Engineer: The target is a putative S-adenosyl-L-methionine-dependent methyltransferase from Mycobacteriaceae. Its site spans helices and loops, mixing methionines and other nonpolar residues with polar and charged ones.

Target sequence: MSSWTLGPENGTLTLHTGVTGAAARMGHRLTIVMDAWTISVDGPDDQPSAVSLVVEVDSLRVESGEGGLTPLTGPEKTIVRSNALKTFNAKRFPTIEFHAEQIGKTAAGYLMRGALTIHGATQTVDIELSVTADGALSLSTDVSQRAYGIKPFSMAMGSLKVADAVTVSFEGRRPGA

Starting minibinder, 77 residues: DNEKDKVKDLEITVEKDADGNEIYVVRFKFRGKTYEAKVDEKGILYASKETAAVVRRDRKSYLNTFLSSIGKNIRVQ

This is the structural model for those sequences.
Amino acid sequence: MSSWTLGPENGTLTLHTGVTGAAARMGHRLTIVMDAWTISVDGPDDQPSAVSLVVEVDSLRVESGEGGLTPLTGPEKTIVRSNALKTFNAKRFPTIEFHAEQIGKTAAGYLMRGALTIHGATQTVDIELSVTADGALSLSTDVSQRAYGIKPFSMAMGSLKVADAVTVSFEGRRPGA
Amino acid sequence: DNEKDKVKDLEITVEKDADGNEIYVVRFKFRGKTYEAKVDEKGILYASKETAAVVRRDRKSYLNTFLSSIGKNIRVQ
Repeated sequence: MSSWTLGPENGTLTLHTGVTGAAARMGHRLTIVMDAWTISVDGPDDQPSAVSLVVEVDSLRVESGEGGLTPLTGPEKTIVRSNALKTFNAKRFPTIEFHAEQIGKTAAGYLMRGALTIHGATQTVDIELSVTADGALSLSTDVSQRAYGIKPFSMAMGSLKVADAVTVSFEGRRPGA
Repeated sequence: DNEKDKVKDLEITVEKDADGNEIYVVRFKFRGKTYEAKVDEKGILYASKETAAVVRRDRKSYLNTFLSSIGKNIRVQ
């Protein structure tokens, strides 16, 4: 019977956004870090029974942007963050949540089937977690904005759009490991 | 109403110059008038005095993040 948690001191939860459209070269591909979140793990170390994640949407921080015709500036990062919070409707839906009770061992680590809730919508998803021999945890998965009722940001008659798929990455370690 | 003071109907088309470099032709409306600027691959915005003034006004207000991003280096023609 073990129960343990991870937070931002134990790992990094990152969103990567893309750009599409005829003028996509003018847009920035963003790296966004979520500064407040908790992962809870229940069950024996070799047979986890439940995993939960709660992310505070307001903790969204724009770390960097690649591409564009000019570098992404600090004031621009502030505006991007404000727009992202409106897009998530963070006042009404202040958290992103995941809960899985179907967790199976794989060659690379674990496969978790659970409920992901974003923007008031819930989808069943399969998340593969990799665990290295030395205990490093990692995952990377694509999440469709439209699947959660979110319209990807679009401007200039569709010539410049945030891509529908957002790549979610996690890297971390269990505390005390 | 602040709606009248916003840039509207933003369109971007991509052209190539004689050397094959991409040029972004940016068109927008402000207070019923259509403006055009060109942005090169280095992010330099080329515009008439009048158009540059609208871009700088928009940049100062931070009402339109996109024009703020592409209008950093403006060259009046």

Analyst: All structures and binding effects here are computed, and it would take experiments to confirm them.

Engineer: Binder Thr65, in helix 2, rests against target Ile79. What does T65P do?

Analyst: Computed binding is about unchanged, so the starting design stays the running best. Proline still meets Ile79, and binder Val14 picks up target Ala23.

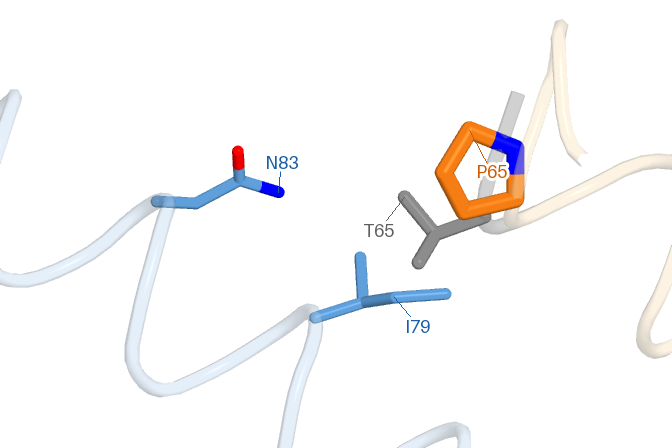
T65P near target Ile79 and Asn83, with the old side chain gray, the new one orange and target residues blue. Dashes in these pictures mark polar contacts in a single prediction; the description keeps to bonds found in a majority of the models.

Engineer: What about Y24M+S69L? Binder Tyr24, on strand 2, touches target Met26 and Leu69, while binder Ser69 hydrogen-bonds to target Glu76.

Analyst: A large predicted loss, with no reliable binding pose. Losing the ring, the hydrogen bond or both could be responsible.

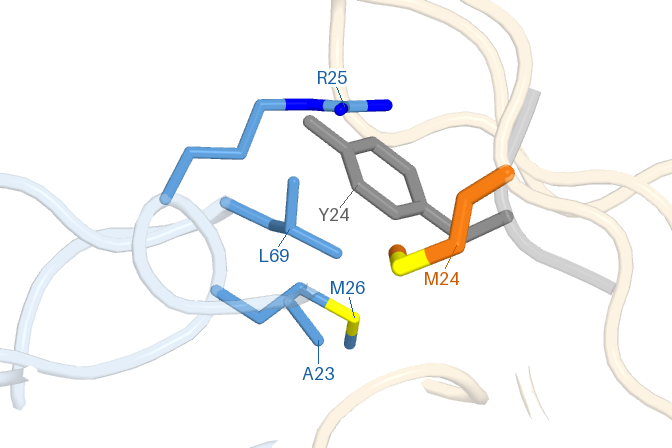
Y24M with target Ala23, Arg25, Met26 and Leu69.

Engineer: Binder Gly43, on strand 4, grazes target Leu69 and Thr70. How does G43V fare?

Analyst: Computed binding goes down sharply, and the binder cannot be placed with confidence. There may be no room for a side chain, or the fold may need glycine's flexibility.

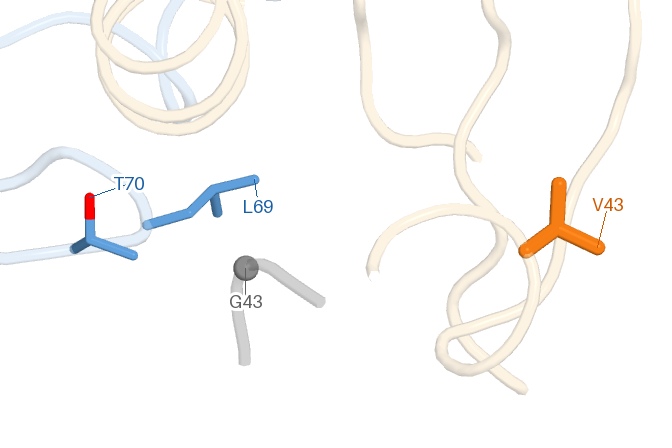
G43V laid onto the earlier design's pose, with target Leu69 and Thr70.

Engineer: And Y24I alone, replacing the ring that lies against target Met26 and Leu69?

Analyst: This variant is a much poorer predicted binder, again without a dependable pose. Being hydrophobic is apparently not enough here.

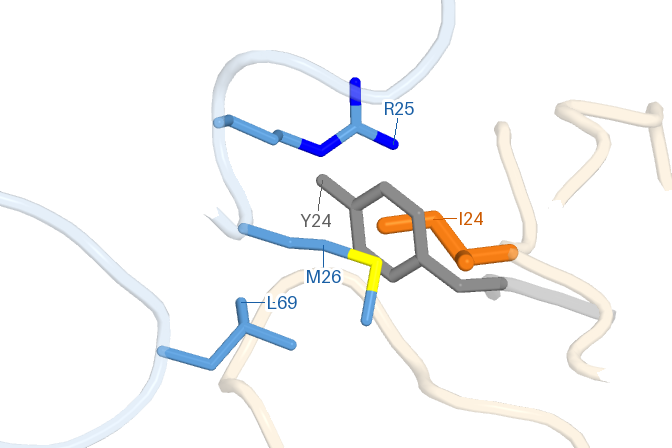
Y24I with target Arg25, Met26 and Leu69.

Engineer: E11V+Y24F changes that tyrosine along with binder Glu11, which touches target Met157 from strand 1. What happens?

Analyst: The predicted effect is positive, and this becomes the running best. Val11 keeps the Met157 contact, while Phe24 meets target Ala23 and Arg25 as well as Met26 and Leu69. Binder Thr65 adds target Pro75 and Glu76, and binder Ser69 also leans on Glu76. Both substitutions remove polar groups near methionines, which plausibly helps, but neither can be credited alone.

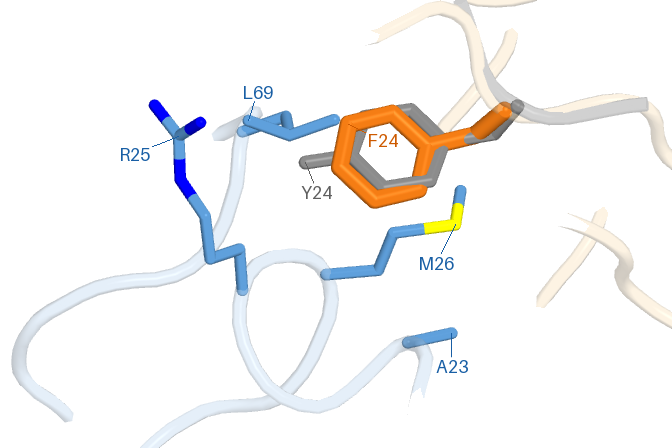
Y24F with target Ala23, Arg25, Met26 and Leu69.

Engineer: In that design, binder Phe66 on helix 2 sits against target Met155 and Leu160. What does F66L give?

Analyst: A predicted loss. Leucine touches target Met26 and Met155 but not Leu160, so the larger ring probably fills this nonpolar patch better.

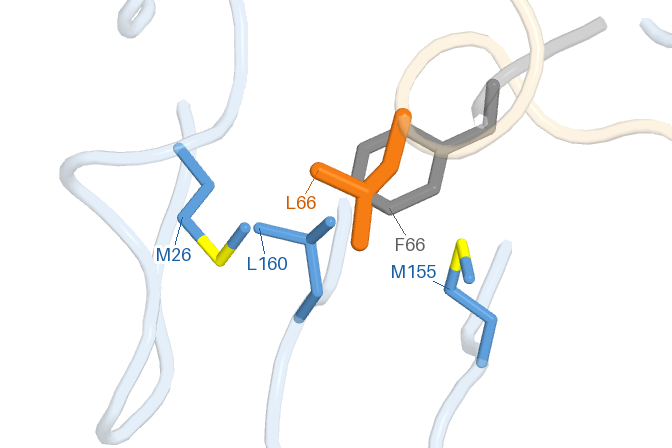
F66L with target Met26, Met155 and Leu160.

Engineer: Binder Ile12, on strand 1, contacts target Ala23, Met26 and Ala156, and makes a backbone hydrogen bond to Ser159. What about I12S?

Analyst: The predicted effect is strongly negative. The backbone bond survives, but all three packing contacts vanish, and binder Tyr62 trades target Phe153 and Met155 for Pro75. Serine is likely too small and polar for this spot.

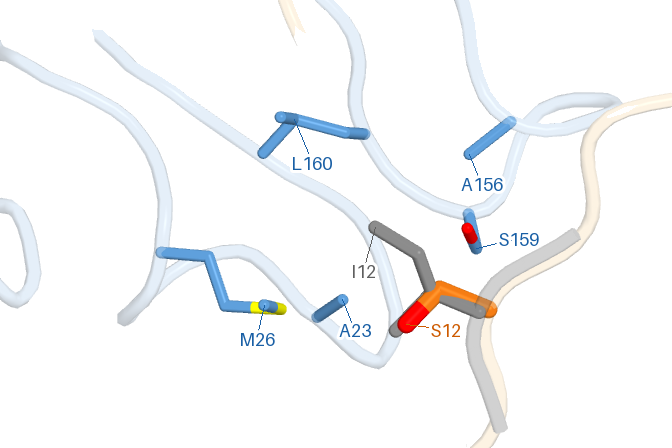
I12S with target Ala23, Met26, Ala156, Ser159 and Leu160.

Engineer: Binder Phe24 spans target Ala23, Arg25, Met26 and Leu69. How does F24I compare?

Analyst: It is a far poorer predicted binder, with no trustworthy pose. A short, branched side chain presumably cannot cover the same surface as a flat ring.

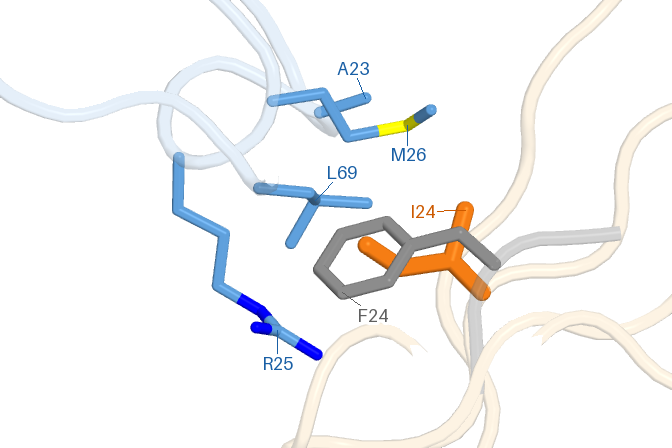
F24I with target Ala23, Arg25, Met26 and Leu69.

Engineer: And F24M, offering a longer, flexible side chain to those same four residues?

Analyst: Computed binding goes down steeply, and the placement is again uncertain. Length and flexibility do not seem to replace the ring's shape.

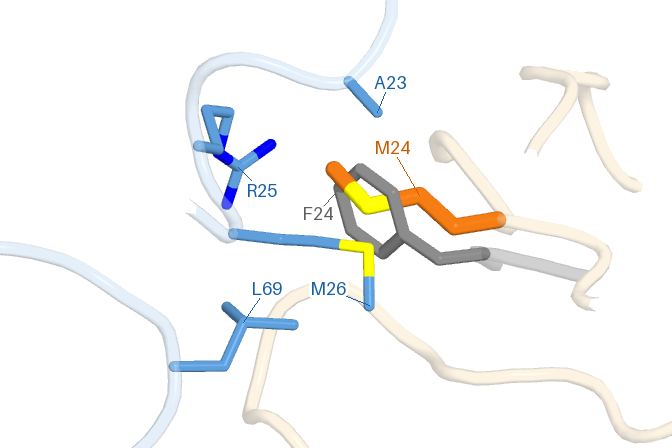
F24M with target Ala23, Arg25, Met26 and Leu69.

Engineer: Binder Asn64, in helix 2, has no consistent contact with the target. What does N64G do?

Analyst: It brings a predicted gain and joins the running best. Glycine makes no steady contact either, so the contacts do not explain the result.

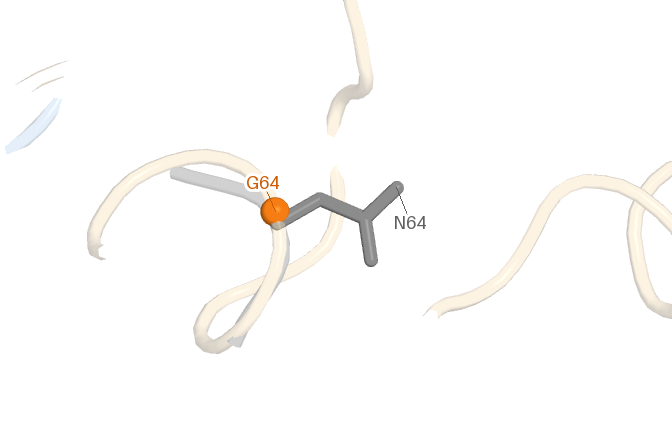
N64G, with no target residue close enough to be drawn.

Engineer: Next door, binder Thr65 now touches target Pro75, Glu76 and Ile79. What about T65V?

Analyst: Computed binding goes up, and the substitution is carried forward. Valine keeps all three contacts. Binder Tyr62 gains target Val80, and binder Ser69 exchanges a backbone hydrogen bond with target Thr70 for a hydrogen bond to Thr73. Valine has threonine's branched shape with a methyl replacing the hydroxyl, which probably suits the nonpolar Pro75 and Ile79.

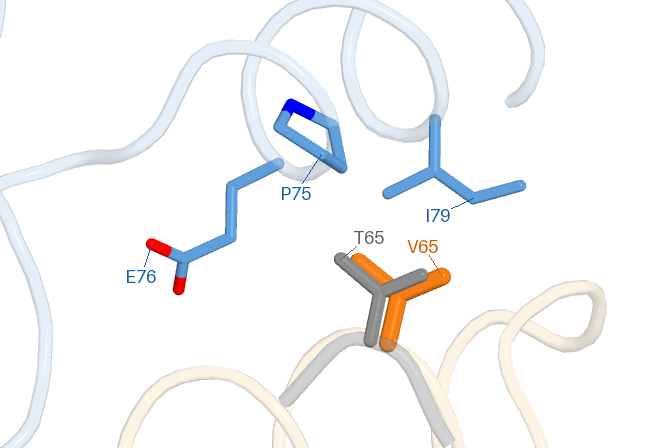
T65V with target Pro75, Glu76 and Ile79.

Engineer: With binder Phe24 still against target Ala23, Arg25, Met26 and Leu69, what comes of F24L?

Analyst: A large predicted loss. Leucine retains only Arg25 and Met26, while binder Val39 loses its packing against Met26 and binder Glu41 its packing against Arg25. Together with the isoleucine and methionine variants, this suggests the position needs an aromatic ring.

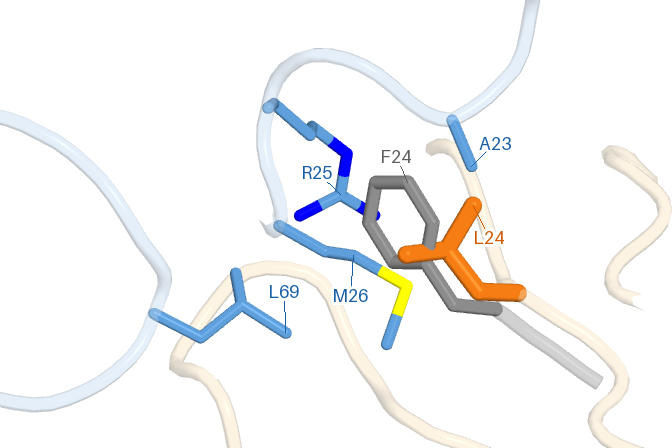
F24L with target Ala23, Arg25, Met26 and Leu69.

Engineer: Binder Lys72, in helix 2, only brushes target Thr73 in the running best. How does K72R fare?

Analyst: The predicted effect is roughly neutral, so lysine stays. Arginine just skims target Pro71 and Thr73, and exchanging positive side chains at the rim seems to matter little.

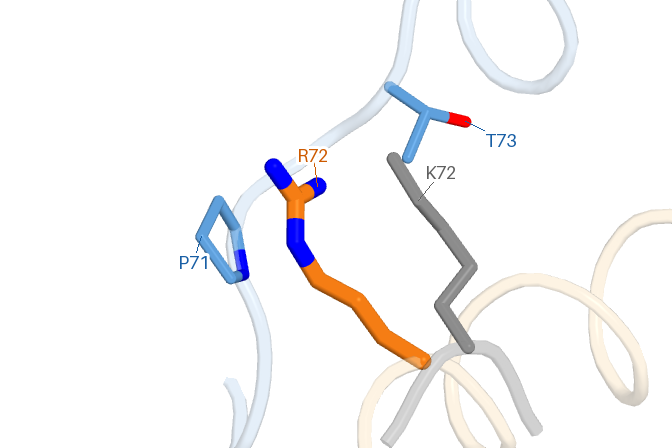
K72R with target Pro71 and Thr73.

Engineer: What about V65P, where the binder's valine lies against target Pro75, Glu76 and Ile79?

Analyst: This is a much poorer predicted binder. Proline holds only Ile79, binder Tyr62 loses target Val80 and Asn83, and binder Ser69 loses its bond to target Thr73. Proline was neutral when it replaced a threonine touching only Ile79, so the likely difference is that there is now more to lose. It may also unsettle the helix beside Gly64.

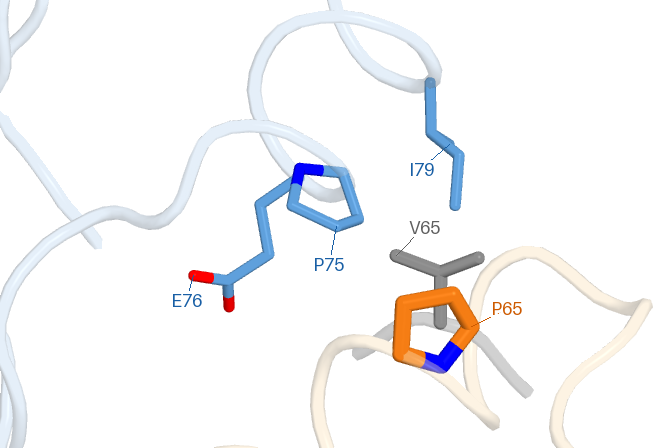
V65P with target Pro75, Glu76 and Ile79.

Engineer: V11E+V65P replaces that same valine and binder Val11, which touches target Met157. What is the result?

Analyst: The predicted effect is strongly negative, and the pose shifts. Glu11 still reaches Met157, but Pro65 has no stable contact, and binder Leu63 loses target Met155. V65P alone already gives a large loss, so this says little about position 11.

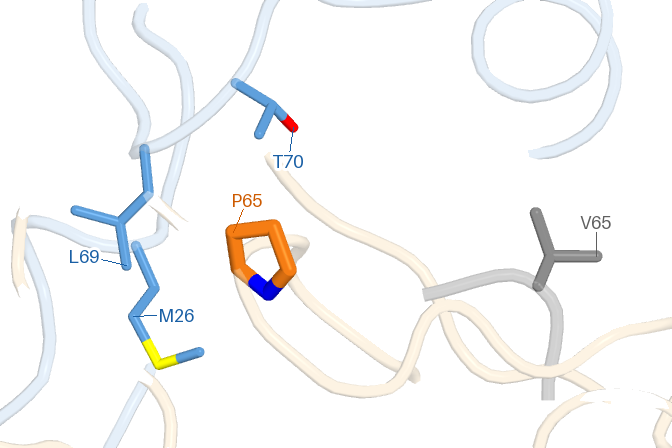
V65P, with the old binder laid onto the new pose, beside target Met26, Leu69 and Thr70.

Engineer: Binder Ile70, in helix 2, rests on target Met26. What does I70L do?

Analyst: Computed binding goes down a long way. Leucine still touches Met26, but binder Phe66 loses its contact there, and binder Tyr62 loses target Val80 and Asn83. Moving the side chain's branch point may disturb how the whole helix sits.

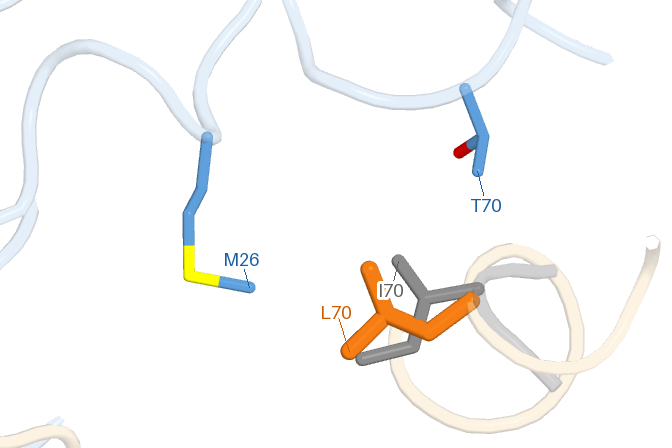
I70L with target Met26 and Thr70.

Engineer: Which design is best overall?

Analyst: The one carrying E11V+Y24F+N64G+T65V. It is a far better predicted binder than the start, with a confidently modelled interface.

Its sequence: DNEKDKVKDLVITVEKDADGNEIFVVRFKFRGKTYEAKVDEKGILYASKETAAVVRRDRKSYLGVFLSSIGKNIRVQ

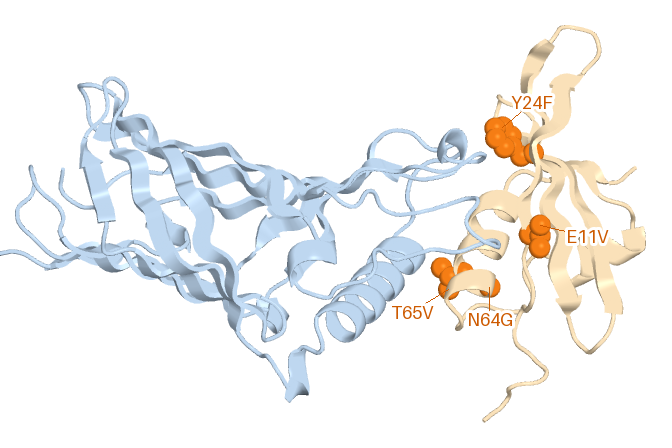
The whole final complex, with the target pale blue, the binder pale orange and side chains that differ from the start as orange spheres.

Engineer: So what does this target want from a binder?

Analyst: The predictions favor closely fitted nonpolar side chains around target Met26. On the binder's strands, that means an aromatic ring at 24, phenylalanine in the best design, and isoleucine at 12. On helix 2, they favor Ile70 against Met26, Phe66 reaching target Met155 and Leu160, and Val65 against target Pro75, Glu76 and Ile79. Binder Gly64 is favored for unclear reasons, and Val11 shows a gain only alongside Phe24.

The modelled interface also includes binder Tyr62 bridging a target helix and loop, salt bridges from binder Glu22 and Glu41 to target Arg25, and hydrogen bonds from binder Ser69 to target Thr73 and Glu76, though no variant isolates their worth.

In the binder, the predictions argue against nonaromatic residues at 24, serine at 12, valine in place of Gly43, leucine at 66 or 70, and proline in place of Val65. Shape appears to matter as much as hydrophobicity, since even exchanging isoleucine for leucine can bring a large predicted loss.